The target is the head completion/stabilization protein from Bradyrhizobium.

Target sequence: MDPARPLVLTRDQHALLGELVEIMGLVESLVIESAERADPIAAKKITTETAKQQAKLWAKALTGRIPDPRIAAQISIAAKEYEEVAEDRNAFVHALFEGVYARGYVQPGYQATTARRSKTGTTRSTSELQAIRDRAGALSCLIDQVARAIP

Starting binder, the first template: MLTIEQQIQKLKDEGAKLYRISDDKKAAITLFVGRLTKIMHENGITDEKIIKEEAEKLIKYMKEN

Modelled complex:
């Protein structure tokens, strides 16, 4: 069944959004698995929490098991970024996309999107989506790296 | 309310710290270039040339500090 309105994202923009969703699934899996491995009691209900609470539980669990203060600093940065990337992902997943094409213009690398709760909308760009996708990828690497320090 | 210059300086300082302590230098750079891009866009700057120039400055700062 075709949607009620034509899709407006390009194939490349669809790929970026799809990659972001897939990468965030990996990031969430790494957070949950490593928190449970570090402190299964503290992480007992981590899967049902908001990203903000997941970040806090994850950071507590890992810093409680990893004595190296250098790694604790990396955990702090990763926990902050987890919450922020999750919020940025949610903004794109819940967006109404209005392409420049739908307004009679086609400009490479630009699109108009509406934030889920904004009446006036917030314009988003392909480079913003690319940057969020790249941040999610880098975050997965950082989380994986610090998780390897769990004894 | 921080100015864009203040936001970028705060980003540079935090990025240099992560770069210094991270085993994965490439991931640290990628993460912070992405955060720079977000800051630029939130302040209405979407010109890819300008963002690339600021990203190169950020990377240099992170490696040198």
């Amino acid at each position: 069944m075709d949607p009620a309105r034509p899709l407006v994202l390009t194939r490349d923009q669809h790929a970026l959004l799809g990659e972001l969703v897939e990468i965030m699934g990996l990031v969430e899996s790494l957070v949950i698995e490593s928190a449970e491995r570090a402190d299964p009691i503290a992480a007992k209900k981590i899967t049902t929490e908001t990203a903000k609470q997941q970040a806090k539980l994850w950071a507590k669990a890992l810093t409680g098991r990893i004595p190296d203060p250098r790694i604790a600093a990396q955990i702090s940065i990763a926990a902050k970024e987890y919450e922020e990337v999750a919020e940025d992902r949610n903004a794109f997943v819940h967006a109404l996309f209005e392409g420049v094409y739908a307004r009679g213009y086609v400009q490479p690398g630009y699109q108009a999107t509406t934030a889920r709760r904004s009446k006036t909308g917030t314009t988003r760009s392909t480079s913003e989506l690319q940057a969020i996708r790249d941040r999610a990828g880098a975050l997965s690497c950082l989380i994986d790296q610090v998780a390897r320090a769990i004894p | 309310m921080l100015t864009i210059e203040q936001q970028i300086q705060k980003l540079k300082d935090e990025g240099a710290k992560l770069y210094r302590i991270s085993d994965d230098k490439k991931a640290a750079i990628t993460l912070f270039v992405g955060r720079l891009t977000k800051i630029m866009h939130e302040n209405g700057i979407t010109d890819e040339k300008i963002i690339k120039e600021e990203a190169e400055k950020l990377i240099k700062y992170m490696k040198e500090n």

Everything said here about structure and binding is a computational prediction; none of it was measured in an assay.

### Mutant 1: phenylalanine 32 and glutamate 48

This mutant carried two substitutions, phenylalanine 32 to arginine and glutamate 48 to serine. In the template, Phe32, on the binder's second helix, lightly touched the target's Ile77, and Glu48, on the third helix, lightly touched the target's Ser127. It was this pair that was evaluated, and the resulting binder was predicted to be a much looser binder of the target than the template, which was kept. The model gave no reliable placement for the mutant, so its new contacts cannot be described. One plausible factor is that arginine put a charge where an aromatic ring had sat near a greasy isoleucine, but the two changes were not separated.

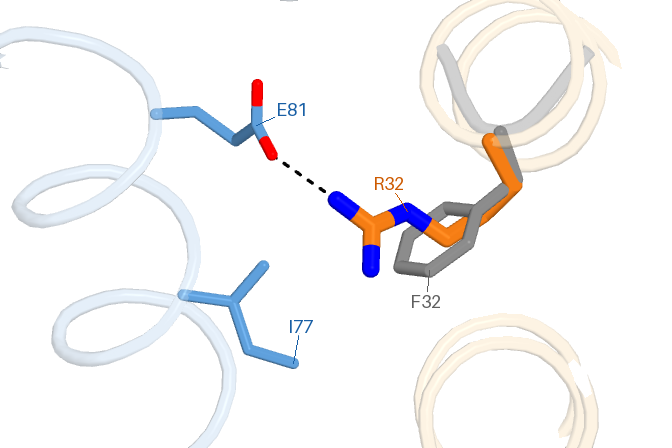
Phenylalanine 32 to arginine, with the old side chain in gray, the new one in orange and the target's Ile77 and Glu81 in blue. Only one of the repeated predictions is pictured each time, with dashes for its possible hydrogen bonds; some don't hold up in repeat predictions, and the text doesn't count them.

### Mutant 2: glycine 34 and threonine 37

The substitutions were glycine 34 to alanine and threonine 37 to valine, both on the second helix. Gly34 had made slight contact with the target's Ala131 and Arg135, while Thr37 had packed against Ala131. Together they left the binder much weaker by prediction, and the template stayed as it was. Again the model settled on no trustworthy pose. Both new side chains are small, so the likeliest inference is that there was little spare room beside Ala131, though which substitution mattered is unknown.

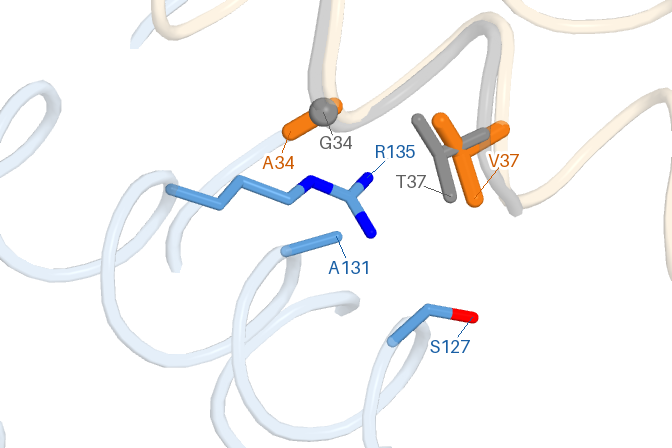
Glycine 34 to alanine and threonine 37 to valine, shown with the target's Ser127, Ala131 and Arg135.

### Mutant 3: aspartate 23 and lysine 38

Here aspartate 23 became asparagine and lysine 38 became arginine. Asp23, in the loop between the first two helices, had only grazed the target's Gln145. Lys38, on the second helix, had packed against the target's Asp88 and formed a salt bridge with it, while lying near the like-charged Arg135. Entry type: mutant. Change: both substitutions. Predicted verdict: destabilizing for binding, so the template was retained. Arg38 reached two acids, pairing with Glu84 as well as Asp88, but it still sat near Arg135. Elsewhere, Leu18, Ala27 and Leu31 gained packing, the backbone hydrogen bond from Asp24 to Gln145 disappeared, and His41 lost its contacts with Ser127. The loss at His41 may have outweighed the extra salt bridge.

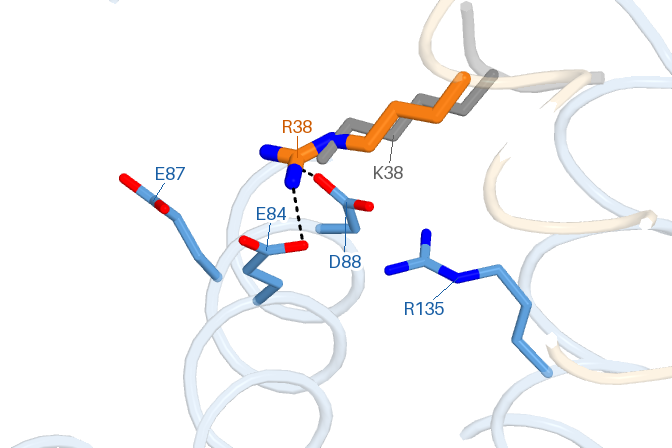
Lysine 38 to arginine, shown with the target's Glu84, Glu87, Asp88 and Arg135.

### Mutant 4: isoleucine 21 and glycine 34

This mutant combined isoleucine 21 to histidine with glycine 34 to glutamine. Ile21, near the end of the first helix, had packed on the target's Gln74 and hydrogen-bonded to it through its own backbone. Gly34 had lightly touched Ala131 and Arg135. It was this combination that was evaluated, and the resulting binder was computed to be a far looser binder than the template, which was not replaced. No dependable pose was available. Both changes brought in larger polar groups, one in place of a hydrophobic side chain and one where there had been no side chain at all; either could have been at fault.

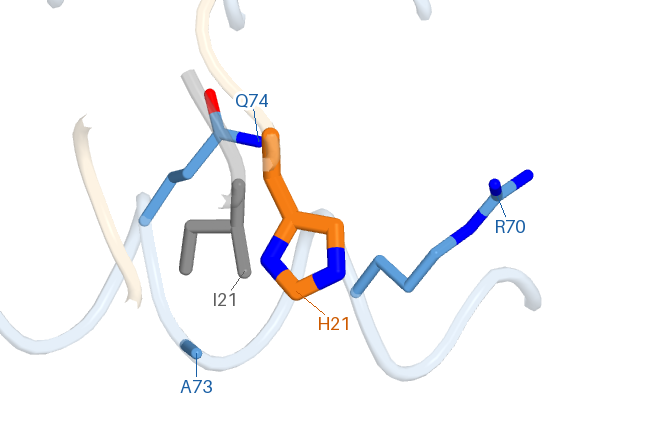
Isoleucine 21 to histidine, shown with the target's Arg70, Ala73 and Gln74.

### Mutant 5: isoleucine 21

A single substitution was made, isoleucine 21 to methionine. The template residue was the same Ile21, packed on the target's Gln74 and bonded to it through the backbone. Methionine 21 left the binder weaker by prediction, and isoleucine was kept. The new contacts could not be modelled with confidence. Since methionine is also hydrophobic, greasiness alone was apparently not enough; isoleucine's compact, branched shape may have suited the site better than a longer, more flexible chain.

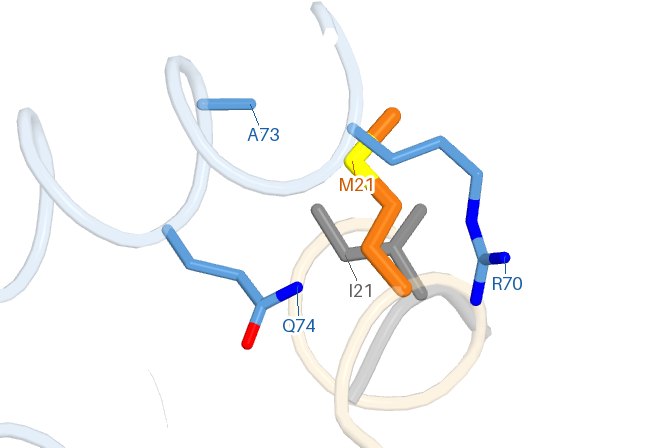
Isoleucine 21 to methionine, shown with the target's Arg70, Ala73 and Gln74.

### Mutant 6: arginine 35

The substitution was arginine 35 to lysine, in the middle of the second helix. Arg35 had packed against the target's Glu81 and formed a salt bridge with it, but it also lay close to Lys80, which carries the same positive charge. Entry type: mutant. Change: arginine 35 to lysine. Predicted verdict: stabilizing for binding. This mutant became the new template. Lys35 kept its packing and salt bridge with Glu81, added a salt bridge with Glu84, and was no longer close to Lys80. Ala27 lost its packing on Ala138. The likely gain was a positive charge shared between two acids with less repulsion nearby.

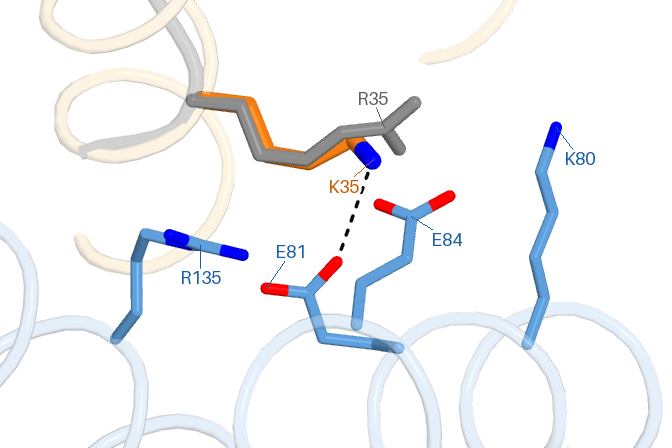
Arginine 35 to lysine, shown with the target's Lys80, Glu81, Glu84 and Arg135.

### Mutant 7: leucine 31 and glutamate 48

Leucine 31 was changed to alanine and glutamate 48 to leucine. Leu31, on the second helix, had packed against the target's Glu81 and Arg135; Glu48 had only brushed Ser127. It was this pair that was evaluated, and the resulting binder was predicted to be a much looser binder than the template, which stood. The mutant's pose was too uncertain to read. Alanine is much smaller than leucine, so lost packing at position 31 is a reasonable suspicion, though the change at 48 came with it.

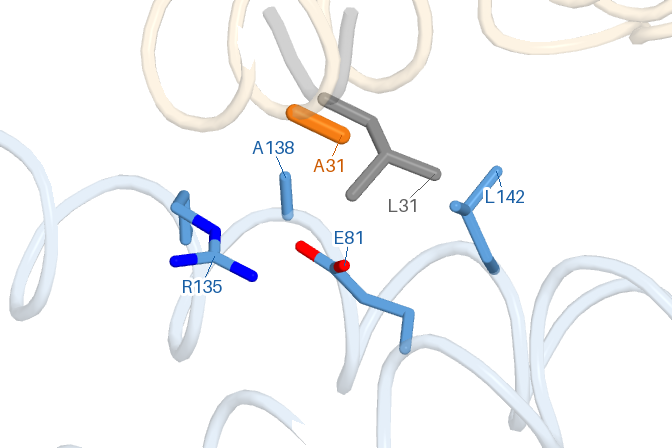
Leucine 31 to alanine, shown with the target's Glu81, Arg135, Ala138 and Leu142.

### Mutant 8: lysine 35

This mutant tested lysine 35 to glutamine. Lys35 had packed on the target's Glu81 and formed salt bridges with Glu81 and Glu84. Glutamine 35 left the binder much weaker by prediction, and lysine was retained. Gln35 still reached both glutamates, but through hydrogen bonds. As the same two partners were kept, the loss of positive charge is the probable cause.

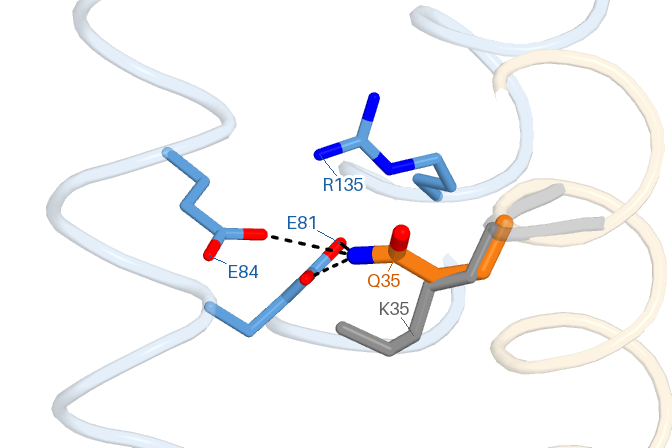
Lysine 35 to glutamine, shown with the target's Glu81, Glu84 and Arg135.

### Mutant 9: aspartates 13 and 24

Two aspartates became asparagine, at positions 13 and 24. Asp13, on the first helix, had no steady contact with the target. Asp24, in the loop, had bonded through its backbone to the target's Gln145. Entry type: mutant. Change: both substitutions. Predicted verdict: stabilizing for binding, and the mutant became the template. Yet Asn13 still touched nothing steadily, and Asn24 exchanged its backbone hydrogen bond for a slight contact with Cys141. These contacts do not explain the improvement, nor do they show which substitution supplied it.

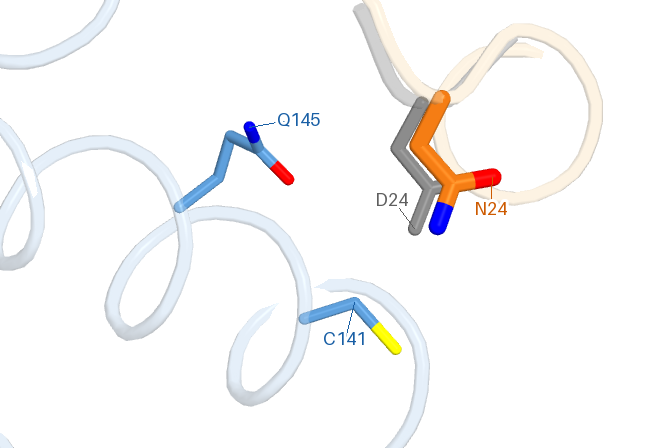
Aspartate 24 to asparagine, shown with the target's Cys141 and Gln145.

### Mutant 10: alanine 27 and leucine 31

The substitutions were alanine 27 to leucine and leucine 31 to isoleucine. Ala27, early in the second helix, had lightly touched the target's Ala138 and Cys141, and Leu31 had packed on Glu81 and Arg135. It was this pair that was evaluated, and the resulting binder was computed to be a far looser binder than the template, which remained in place. On paper the mutant gained contacts: Leu27 packed on Ala138, Cys141 and Leu142, Lys38 on Asp88, and His41 hydrogen-bonded to Glu128. However, Ile31 exchanged Arg135 for Ala138, and Lys35 now lay near Arg135, a like charge. The contact list does not account for so large a drop; crowding by the bulkier residue 27 is one possibility.

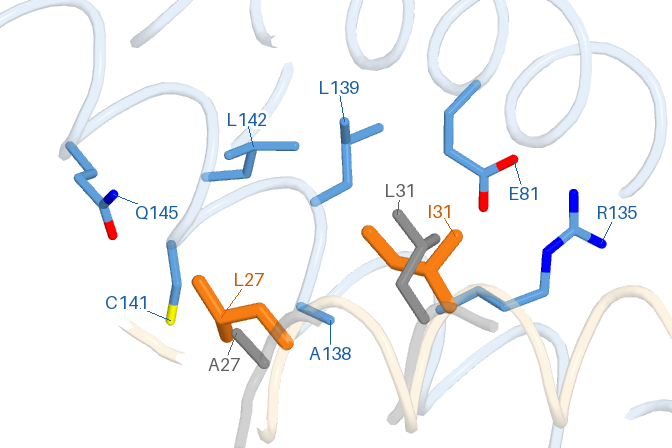
Leucine 31 to isoleucine and alanine 27 to leucine, shown with the target's Glu81, Arg135, Ala138, Leu139, Cys141, Leu142 and Gln145.

### Mutant 11: isoleucine 21

Isoleucine 21 was changed to glutamate. Ile21 still packed on the target's Gln74 and held it with a backbone hydrogen bond. Glutamate 21 left the binder weaker by prediction, so the template was unchanged. Glu21 kept the backbone bond and packed on Arg70, while Leu18 gained packing on Gln74 and Ser22 a hydrogen bond to Gln145. The contact with a positively charged arginine evidently did not compensate for losing a hydrophobic side chain.

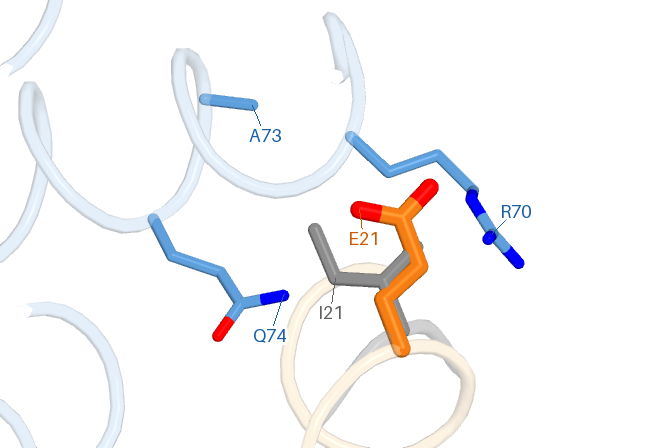
Isoleucine 21 to glutamate, shown with the target's Arg70, Ala73 and Gln74.

### Mutant 12: asparagine 24

The substitution was asparagine 24 to arginine, in the loop, where Asn24 had made slight contact with the target's Cys141. Entry type: mutant. Change: asparagine 24 to arginine. Predicted verdict: destabilizing for binding, and asparagine stayed. Arg24 packed on Gln145 but came close to Arg148, and Lys38 gained packing on Asp88. Repulsion between the two arginines is the likely cost.

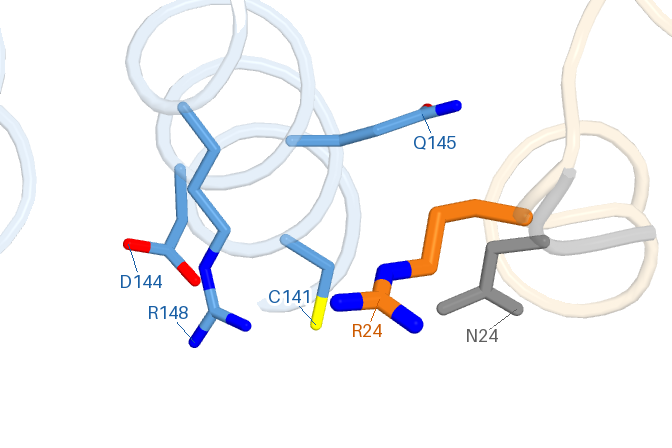
Asparagine 24 to arginine, shown with the target's Cys141, Asp144, Gln145 and Arg148.

### Mutant 13: leucine 31 and glycine 34

Leucine 31 became methionine and glycine 34 became aspartate. Leu31 had packed on the target's Glu81 and Arg135, and Gly34 had lightly touched Ala131 and Arg135. It was this pair that was evaluated, and the resulting binder was predicted to be a much looser binder than the template, which was kept. No reliable pose emerged. Aspartate might have been expected to welcome Arg135, so any benefit from opposite charges was evidently not enough to rescue the pair.

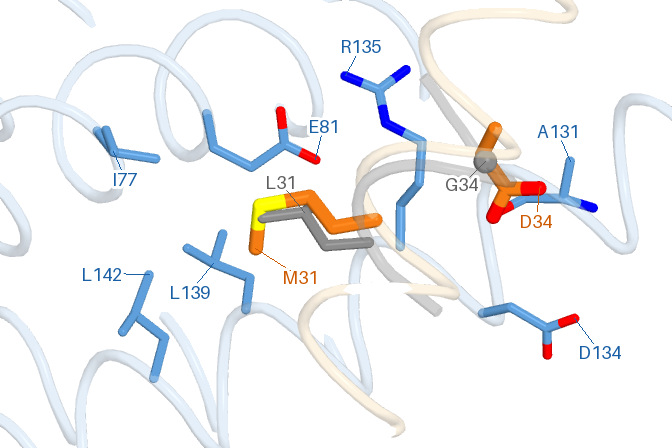
Leucine 31 to methionine and glycine 34 to aspartate, shown with the target's Ile77, Glu81, Ala131, Asp134, Arg135, Leu139 and Leu142.

### Mutant 14: leucine 31 and lysine 35

This mutant joined leucine 31 to phenylalanine with lysine 35 to tyrosine. Leu31 had packed on the target's Glu81 and Arg135; Lys35 had packed on Glu81 and paired with Glu81 and Glu84. The two substitutions left the binder much weaker by prediction, and neither was adopted. The new contacts could not be placed reliably. Tyrosine lacks lysine's positive charge, which probably hurt beside two glutamates, but the bulkier ring at position 31 may have contributed.

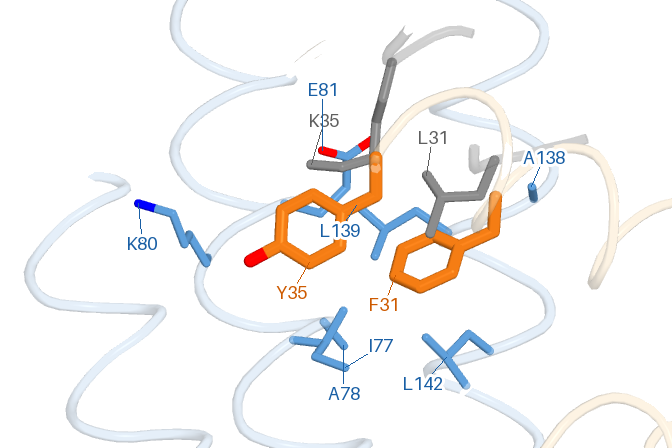
Leucine 31 to phenylalanine and lysine 35 to tyrosine, shown with the target's Ile77, Ala78, Lys80, Glu81, Ala138, Leu139 and Leu142.

### Mutant 15: lysines 17 and 38

Lysine 17 became glutamate and lysine 38 became asparagine. Lys17, on the first helix, had no steady contact with the target. Lys38 had formed a salt bridge with the target's Asp88 while lying near the like-charged Arg135. Entry type: mutant. Change: both substitutions. Predicted verdict: stabilizing for binding, and the mutant became the template. Asn38 gave up the salt bridge but hydrogen-bonded to Arg135 and to the backbone of Glu128. Glu17 just touched Ala73, Ile21 gained a backbone hydrogen bond to Arg70, and Lys35 packed on Arg135. Replacing a repulsive neighbor of Arg135 with a neutral, polar one probably helped, though the share owed to Glu17 is unknown.

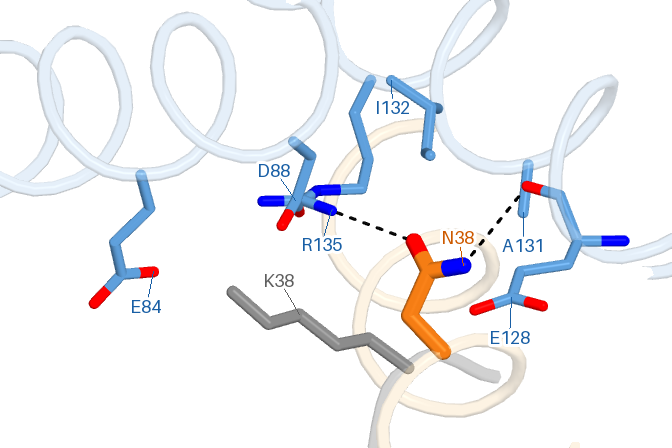
Lysine 38 to asparagine, shown with the target's Glu84, Asp88, Glu128, Ala131, Ile132 and Arg135.

### Mutant 16: leucine 31 and lysine 35

The substitutions were leucine 31 to lysine and lysine 35 to histidine. Leu31 had packed on the target's Glu81 and Arg135, as had Lys35, which also formed salt bridges with Glu81 and Glu84. It was this pair that was evaluated, and the resulting binder was computed to be a far looser binder than the template, which was left unaltered. The pose was not trustworthy. A likely factor is that lysine at 31 set a positive charge near Arg135 in place of a hydrophobic side chain.

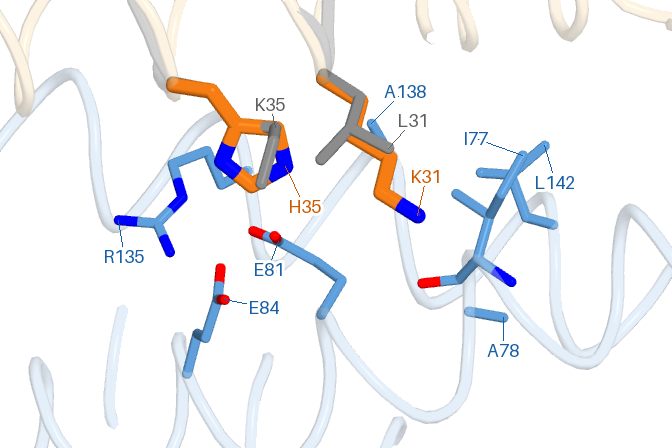
Lysine 35 to histidine and leucine 31 to lysine, laid onto the earlier design's pose, shown with the target's Ile77, Ala78, Glu81, Glu84, Arg135, Ala138 and Leu142.

### The best design and what the target wants

The best design was the fifteenth mutant, predicted to bind far more strongly than the starting binder. It carried asparagine at 13, 24 and 38, glutamate at 17 and lysine at 35.

Final binder: MLTIEQQIQKLKNEGAELYRISDNKKAAITLFVGKLTNIMHENGITDEKIIKEEAEKLIKYMKEN

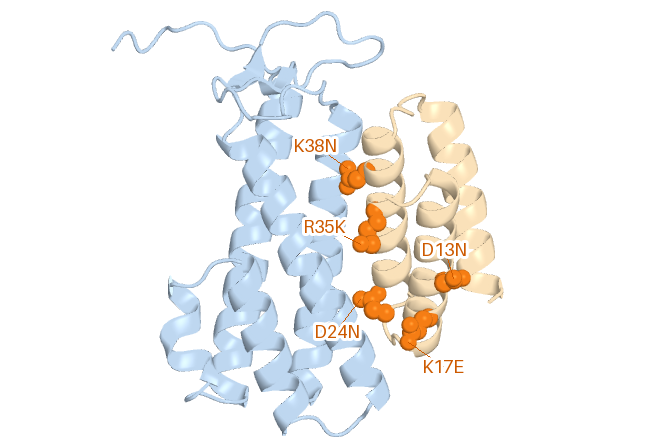
The whole final complex, with the target in pale blue, the binder in pale orange and the side chains that differ from the start as orange spheres.

The predictions favor a binder whose second helix carries most of the interface. Position 35 wants a positive charge facing the target's Glu81 and Glu84, and lysine was favored over arginine; uncharged glutamine was clearly worse. Position 31 appears to want leucine, which packs on Glu81 and Arg135: alanine, isoleucine, methionine, phenylalanine and lysine all accompanied large losses, though always alongside another change. Position 38, near Arg135, seems to suit neutral, hydrogen-bonding asparagine better than lysine or arginine, again with partner changes clouding the comparison.

On the first helix, position 21 favors isoleucine against Gln74; methionine and glutamate each weakened predicted binding alone. In the loop, position 24 accepts asparagine, while arginine, close to Arg148, was unfavorable.

The predictions also advise caution with bulk at Ala27 and with any side chain at Gly34, although those substitutions were never tested alone. Above all, they warn against placing positive charge beside the target's Arg135 or Arg148, and against judging a design by its number of contacts: some mutants gained contacts and were still predicted to bind less well.